# Minibinder variants against molybdopterin-guanine dinucleotide biosynthesis protein B

The target is molybdopterin-guanine dinucleotide biosynthesis protein B.

Target sequence: MGTVKTLHVVGFKNSGKTTLASHWITVLRRLGMKVAVLKHHGHGGAPELPPAHTDTAQFHEAGAISTVVAGGGMVQLIQQKEHSFQELKALAASADPDVLLIEGYKKEAGDKVVLIRRDEDWAELKSLSGIIKVANTEEIFADIMTLDNWLQEWVQEAMRDETI

Starting binder sequence: SEEEKKEAELRRLIAEFERRFPESSKIIFLLNYLLNDGDDDDVEFREKIYEMIRAQAKAEAPKNGGKAEALAEEIIKVFMQ

Structure prediction before any mutation:
């Protein structure tokens, strides 16, 4: 049972947090890491459900509070249940990842990379707990490699700690 | 809708770019920002990003015979529709 290393990517709309998280999945995969993601759905209530014509949608319409569809080495889970943040992390980590990237959940405890697009973003976000890196969106546009090198050091520190 | 068709075309072209030019990390990042995080109403900022993509694609052109630049320009034109 390895330790899952967890990192939040947080920022306001248009800061680039989705793009950075997706890019970092690629970076981490190139390093040989297994990656899981937990994302806060910020608008519109529930996440988009499966199309209405699918068996899964039919089961939920009929009142199922949970479905698991498995096949081809893939699993889809849909649950109508309020989860604590810790329960959500456990669900995301259930595939035994090396890294869990969390997009959002900025008010929860945990190590955070804060993305700043506008000056006023920092004024509101500087009080968050667990900030270990702050990055400006336009600086990332100019040189993503610097931020990727930071991530690689972050991962390598974890790997060195786990060596026996 | 026309917006849904535009988004689908953009996702297809950007996926093609990523498949064909996986080493063009900066361009890939900028294209995905425009698609997923960009503010359609901030035209000046989006145009700044187009210029950054064009400049980087031109700088990389010797590495891929200008093919990345051609596809990036096609994608920008779809964004601008």
């Amino acid at each position: 049972m390895g330790t899952v290393k967890t990192l939040h990517v947080v920022g306001f709309k248009n800061s680039g947090k989705t793009t950075l998280a997706s890019h970092w999945i690629t970076v981490l995969r190139r390093l040989g890491m297994k990656v899981a993601v937990l994302k806060h759905h910020g608008h519109g209530g529930a996440p988009e459900l499966p199309p209405a014509h699918t068996d899964t949608a039919q089961f939920h319409e009929a009142g199922a509070i949970s479905t698991v569809v498995a096949g081809g080495g893939m699993v889809q889970l849909i649950q109508q249940k309020e989860h604590s943040f810790q329960e959500l992390k456990a669900l995301a980590a259930s595939a035994d990842p090396d890294v869990l990237l969390i997009e959002g959940y900025k008010k929860e405890a945990g190590d955070k990379v804060v993305l700043i697009r506008r000056d006023e973003d920092w004024a509101e976000l500087k009080s968050l707990s667990g900030i270990i890196k702050v990055a400006n969106t336009e600086e990332i546009f100019a040189d993503i490699m610097t931020l990727d090198n930071w991530l690689q050091e972050w991962v390598q520190e974890a790997m060195r700690d786990e060596t026996i | 809708s026309e917006e849904e068709k535009k988004e689908a075309e953009l996702r297809r072209l950007i996926a093609e770019f990523e498949r064909r030019f996986p080493e063009s990390s900066k361009i890939i990042f900028l294209l995905n920002y425009l698609l997923n995080d960009g503010d359609d109403d901030d035209v000046e900022f989006r145009e700044k990003i187009y210029e950054m993509i064009r400049a980087q694609a031109k700088a990389e052109a010797p590495k891929n015979g200008g093919k990345a630049e051609a596809l990036a320009e096609e994608i920008i034109k779809v964004f601008m529709q």

All structures and binding outcomes here are computed predictions, not experimental measurements.

## Trial 1: Asp39Leu

The starting design is our first baseline. Its Asp39, in helix 2, rests against target Asn14. With Asp39Leu, predicted binding drops. The leucine only grazes target Arg117, and binder Tyr33 stops packing against target Asn14. This position may suit a polar side chain better than a hydrophobic one with little to cover it.

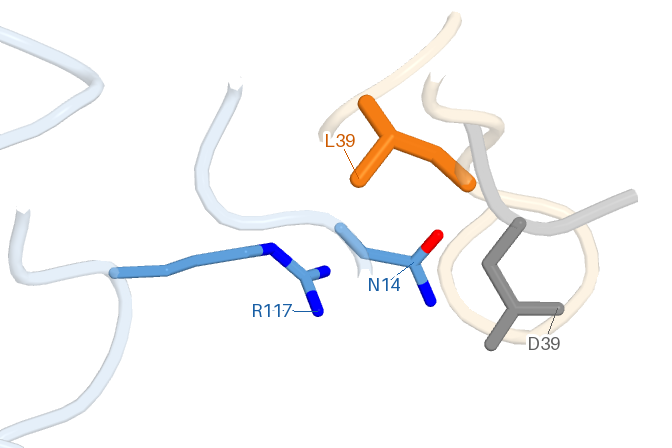
Asp39Leu near target Asn14 and Arg117, with the old side chain gray, the new one orange and target residues blue. Dashes in these pictures mark polar contacts in a single prediction; the text follows the consensus of the predictions, so the two can differ.

## Trial 2: Ala70Val

Binder Ala70, in helix 4, has no lasting contact with the target. Versus the baseline, Ala70Val is predicted to bind about equally well. Valine makes no steady contact either, which probably explains the result, and alanine stays.

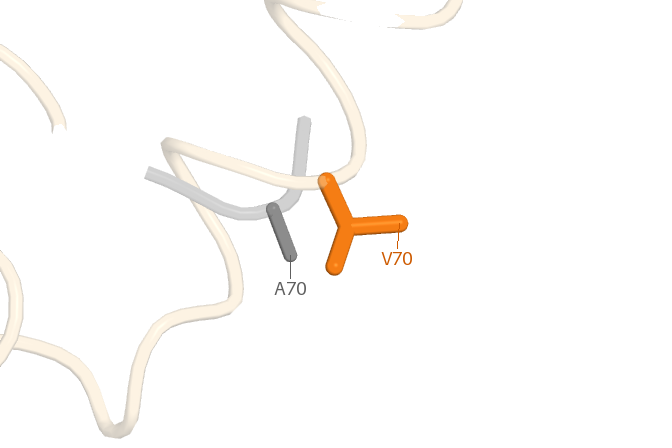
Ala70Val, with no target residue near enough to draw.

## Trial 3: Phe29Ser

Binder Phe29, in helix 2, nestles among target Thr19, Leu20, His23, Ile140, Phe141 and Ile144. Phe29Ser greatly weakens modelled binding. Serine only brushes this patch, and binder Phe45 loses target Glu138 and Phe141. New polar bonds from binder Asp37 and Asp39 do not compensate, suggesting that this largely hydrophobic surface needs a large side chain over it.

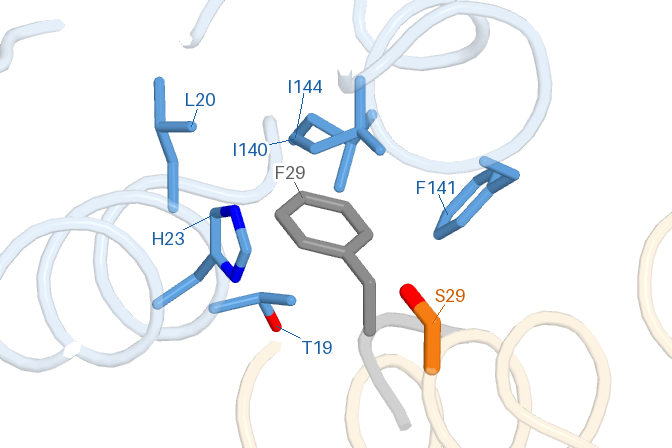
Phe29Ser among target Thr19, Leu20, His23, Ile140, Phe141 and Ile144.

## Trial 4: Ser25Val

Binder Ser25, in helix 2, lightly touches target Arg30. It would seem that Ser25Val leaves predicted affinity higher, so this variant becomes the baseline. Valine just reaches target His23 and Ile144. Such faint contacts explain little, though a nonpolar group may suit the rim of the hydrophobic patch.

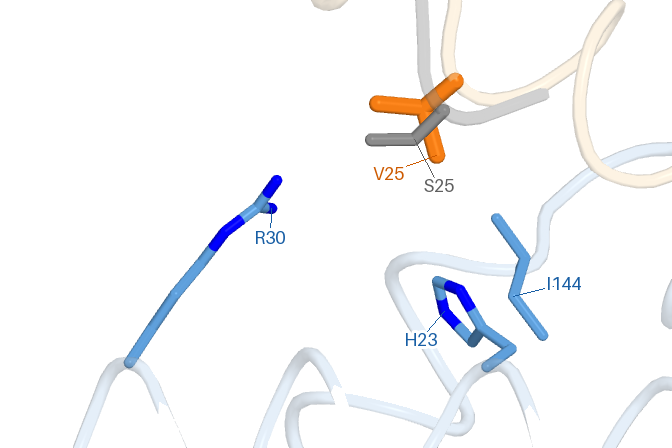
Ser25Val near target His23, Arg30 and Ile144.

## Trial 5: Lys26Leu

Binder Lys26, in helix 2, skims target Phe141 and Ala142. Given Lys26Leu, computed binding stays about level. Leucine settles against target Phe141 and Ile144, so extra hydrophobic contact does not always bring a gain. The baseline keeps lysine.

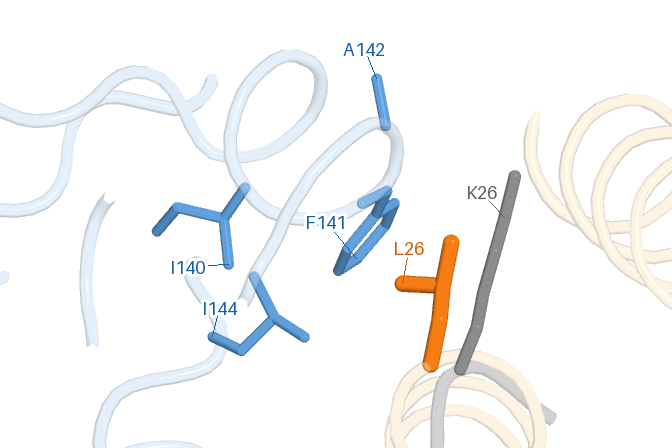
Lys26Leu beside target Ile140, Phe141, Ala142 and Ile144.

## Trial 6: Tyr33Arg/Asp39Leu

Binder Tyr33, in helix 2, hydrogen-bonds to the backbone of target Asn14 and lies against that residue, Gly16, Thr19 and Phe141. Binder Asp39 also meets target Asn14. Versus the baseline, Tyr33Arg/Asp39Leu is expected to bind worse.

Arginine hydrogen-bonds to target Thr137 and the backbone of Asn14 and Ser15, while leucine meets target Asn14 and Arg117. However, binder positions 29 and 33 both lose target Phe141. That loss may matter, but Asp39Leu is unfavorable alone, so arginine's share is unclear.

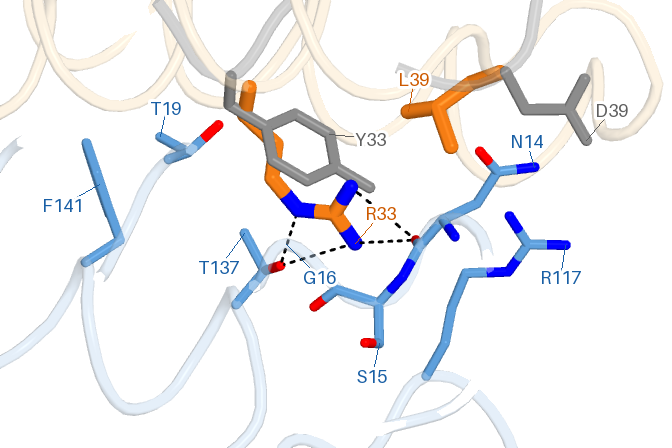
Tyr33Arg/Asp39Leu with target Asn14, Ser15, Gly16, Arg117, Thr137 and Phe141.

## Trial 7: Phe29Trp/Tyr33Phe

Binder Phe29 covers the hydrophobic patch, and Tyr33 bonds to the backbone of target Asn14. Phe29Trp/Tyr33Phe weakens predicted binding. Tryptophan no longer reaches target Leu20 and His23, and phenylalanine, lacking a hydroxyl, gives up the hydrogen bond. Either a poorly fitting larger ring or the missing bond could be responsible.

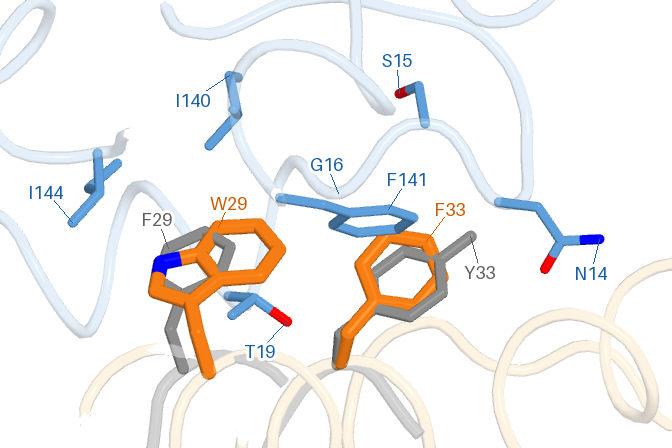
Phe29Trp/Tyr33Phe with target Asn14, Gly16, Thr19, Ile140, Phe141 and Ile144.

## Trial 8: Asp39His

Binder Asp39 leans on target Asn14. Asp39His appears to leave computed affinity about where it was, and is not kept. Histidine has no steady target contact, but binder Asp40 gains a salt bridge to target Lys13, and binder Asp41 takes over from Asp42 at target Arg117. The neighboring acids may compensate.

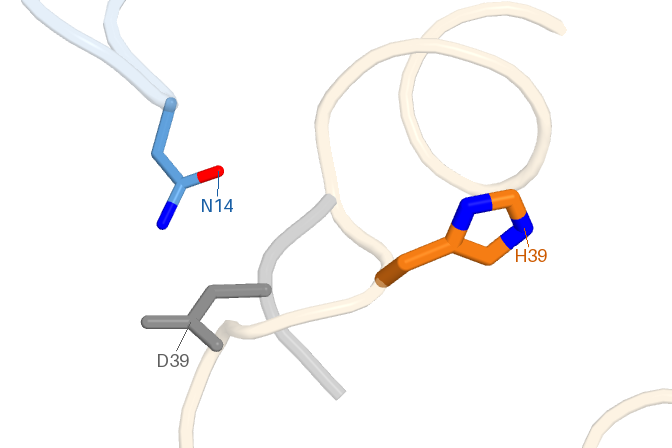
Asp39His near target Asn14.

## Trial 9: Tyr33Thr/Lys48His

Binder Tyr33 spans the target's Asn14 loop and Phe141, while binder Lys48, in helix 3, forms a salt bridge with target Glu138. With Tyr33Thr/Lys48His, predicted binding drops sharply. The binder cannot be placed reliably, so its new contacts are unknown. Plausibly threonine is too short and histidine too weakly charged, but their effects cannot be separated.

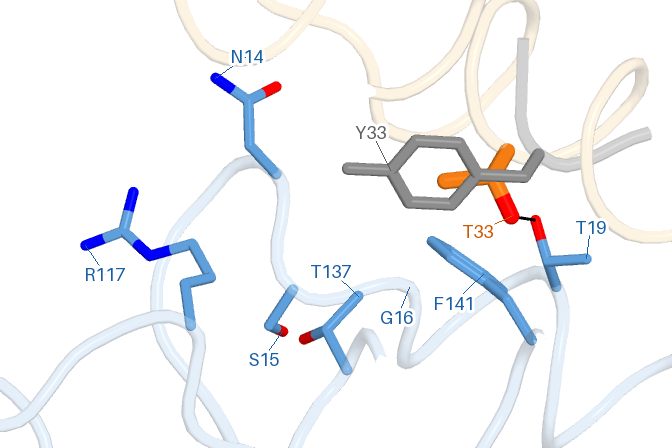
Tyr33Thr with target Asn14, Gly16, Thr19 and Phe141.

## Trial 10: Asp39Glu

This replacement lengthens binder Asp39, the acid beside target Asn14. Against the baseline, Asp39Glu is modelled to bind about equally well, and aspartate stays. Glutamate makes only glancing contact with target Asn14. Since histidine is also tolerated and leucine is not, polarity seems to matter more here than charge or a particular contact.

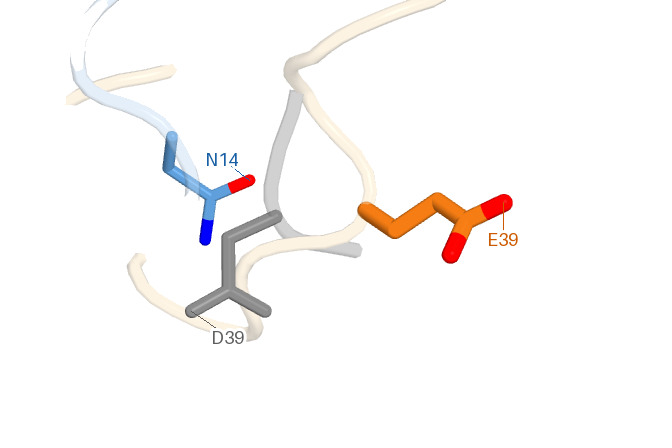
Asp39Glu near target Asn14.

## Trial 11: Leu30Met

Binder Leu30, in helix 2, presses against target Phe141. Leu30Met strengthens predicted binding and joins Ser25Val in the baseline. Methionine keeps the same partner, while binder Lys26 gains packing and a backbone hydrogen bond at target Ala142, and binder Tyr33 reaches target Thr137. The flexible, unbranched side chain may let its neighbors settle closer.

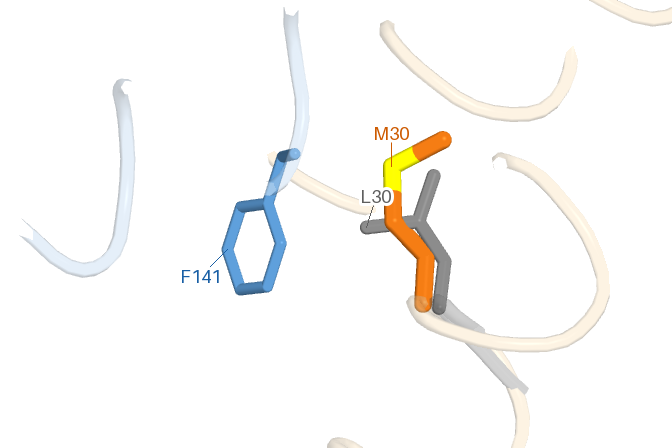
Leu30Met beside target Phe141.

## Trial 12: Tyr33His/Phe45Tyr

Binder Tyr33 links the target's Asn14 loop to Thr137 and Phe141. Binder Phe45, in helix 3, lies against target Arg117, Glu138 and Phe141. It would seem that Tyr33His/Phe45Tyr leaves modelled affinity far lower. Histidine retains only target Phe141, and the new tyrosine only target Arg117. Histidine is probably too short to reach the loop backbone, though both replacements may contribute.

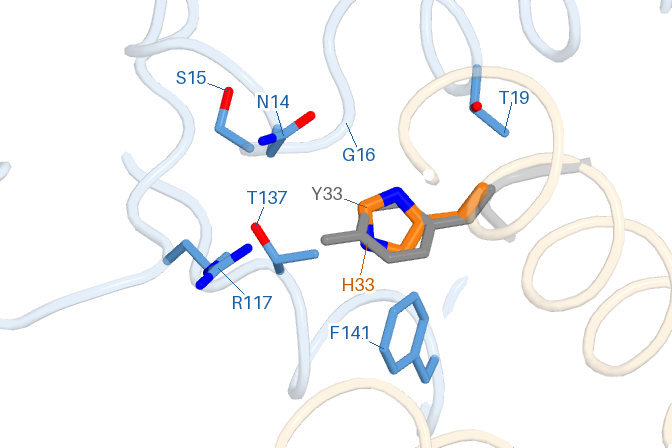
Tyr33His with target Asn14, Gly16, Thr137 and Phe141.

## Trial 13: Phe45Tyr

Now binder Phe45, which touches target Arg117, Glu138 and Phe141, changes alone. Given Phe45Tyr, expected binding drops. The ring loses target Phe141, perhaps shifting to accommodate its hydroxyl. The decline is smaller than in the previous trial, which implies that Tyr33His adds a cost of its own there.

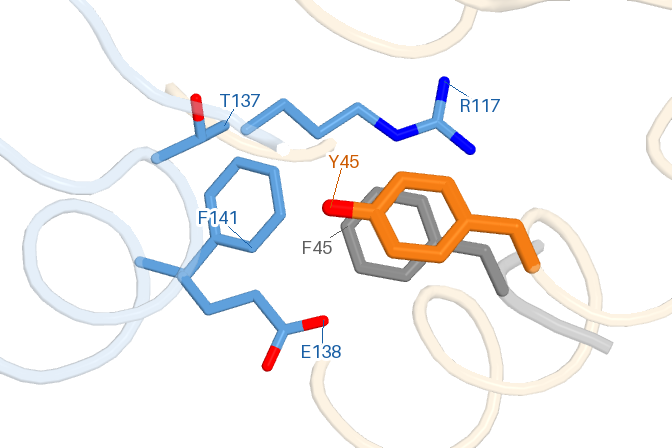
Phe45Tyr with target Arg117, Thr137, Glu138 and Phe141.

## Trial 14: Phe29Tyr/Asp41Leu

Binder Phe29 occupies the hydrophobic patch, while Asp41, in a binder loop, has no steady target partner. Versus the baseline, Phe29Tyr/Asp41Leu is predicted to bind better, and both replacements are carried forward.

Tyrosine preserves the phenylalanine's contacts. Leucine and binder Asp37 now meet target Asn14, although Asp37 lets go of target Gly16 and Thr18. Binder Asn36 gains a hydrogen bond to target Thr19, and binder Asp40 a salt bridge to target Lys13. This rearrangement around the target loop may explain the gain, but neither replacement can be credited alone.

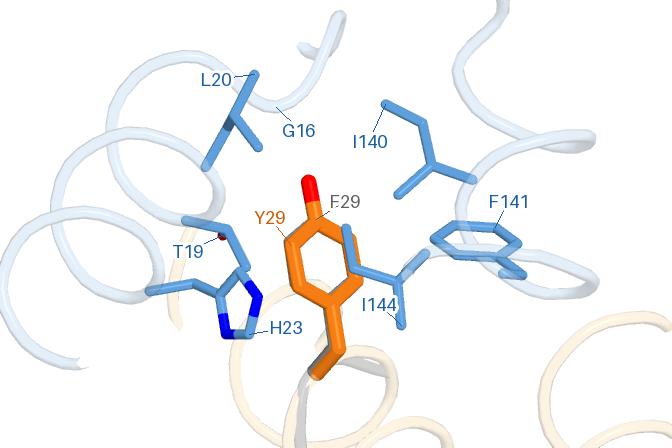
Phe29Tyr among target Thr19, Leu20, His23, Ile140, Phe141 and Ile144.

## Trial 15: Tyr33Ser/Phe45His

In this baseline, binder Tyr33 bonds to the backbone of target Asn14 and touches target Gly16, Thr19, Thr137 and Phe141. Binder Phe45 meets target Arg117 and Glu138. Tyr33Ser/Phe45His greatly weakens computed binding.

Serine keeps only target Phe141, and histidine scarcely reaches target Glu138. Binder Asp40 and Leu41 also lose their salt bridge and packing at the target loop. Shrinking both aromatic residues appears to loosen the wider interface.

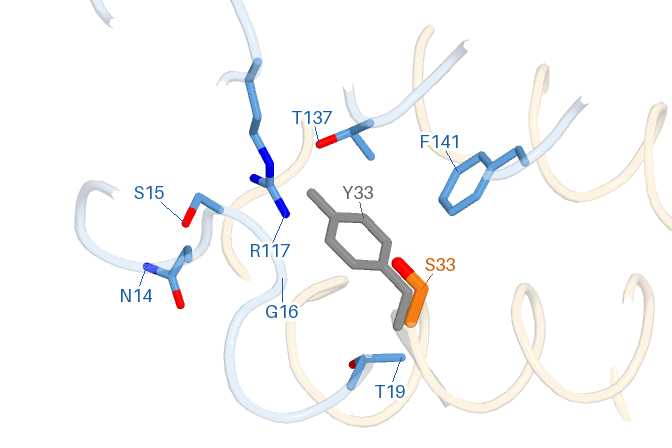
Tyr33Ser with target Asn14, Gly16, Thr19, Thr137 and Phe141.

## Ser25Val/Phe29Tyr/Leu30Met/Asp41Leu

The best design in the series carries Ser25Val/Phe29Tyr/Leu30Met/Asp41Leu. It is predicted to bind far better than the start, and its interface is modelled with confidence.

Final binder sequence: SEEEKKEAELRRLIAEFERRFPESVKIIYMLNYLLNDGDDLDVEFREKIYEMIRAQAKAEAPKNGGKAEALAEEIIKVFMQ

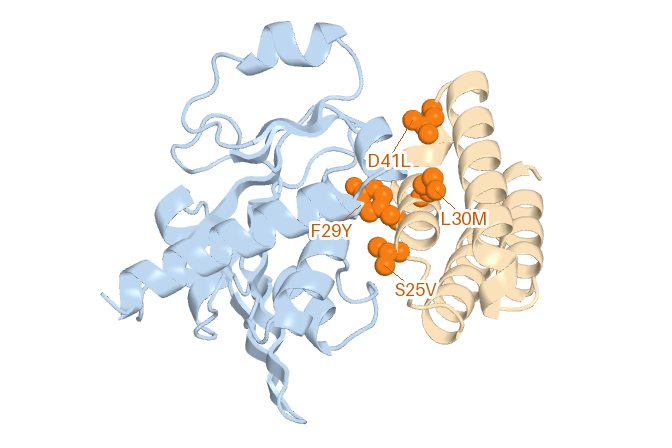
The final complex, with the target pale blue, the binder pale orange and the side chains of Ser25Val/Phe29Tyr/Leu30Met/Asp41Leu as orange spheres.

## What this target wants from a binder

The predictions favor aromatic side chains at binder positions 29, 33 and 45. Phenylalanine or tyrosine at 29 covers the patch formed by target Thr19, Leu20, His23, Ile140, Phe141 and Ile144. Tyrosine at 33 combines packing on target Phe141 with a hydrogen bond to the backbone of target Asn14. Every variant lacking it fares worse, although each also carries a second replacement. Phenylalanine at 45 rests against target Arg117 and Glu138.

Around these, the predictions favor binder Val25 at the patch's rim and Met30, which joins binder Ile49 and Met52 around target Phe141. Binder Leu41 is supported only in combination with Tyr29. In the best design, binder Asp40, Asp42 and Lys48 complement the charges of target Lys13, Arg117 and Glu138, respectively.

The predictions argue against serine at binder position 29, leucine at 39 and tyrosine at 45. Tryptophan at 29 and histidine at 45 or 48 are also doubtful choices, though they appear only in paired replacements.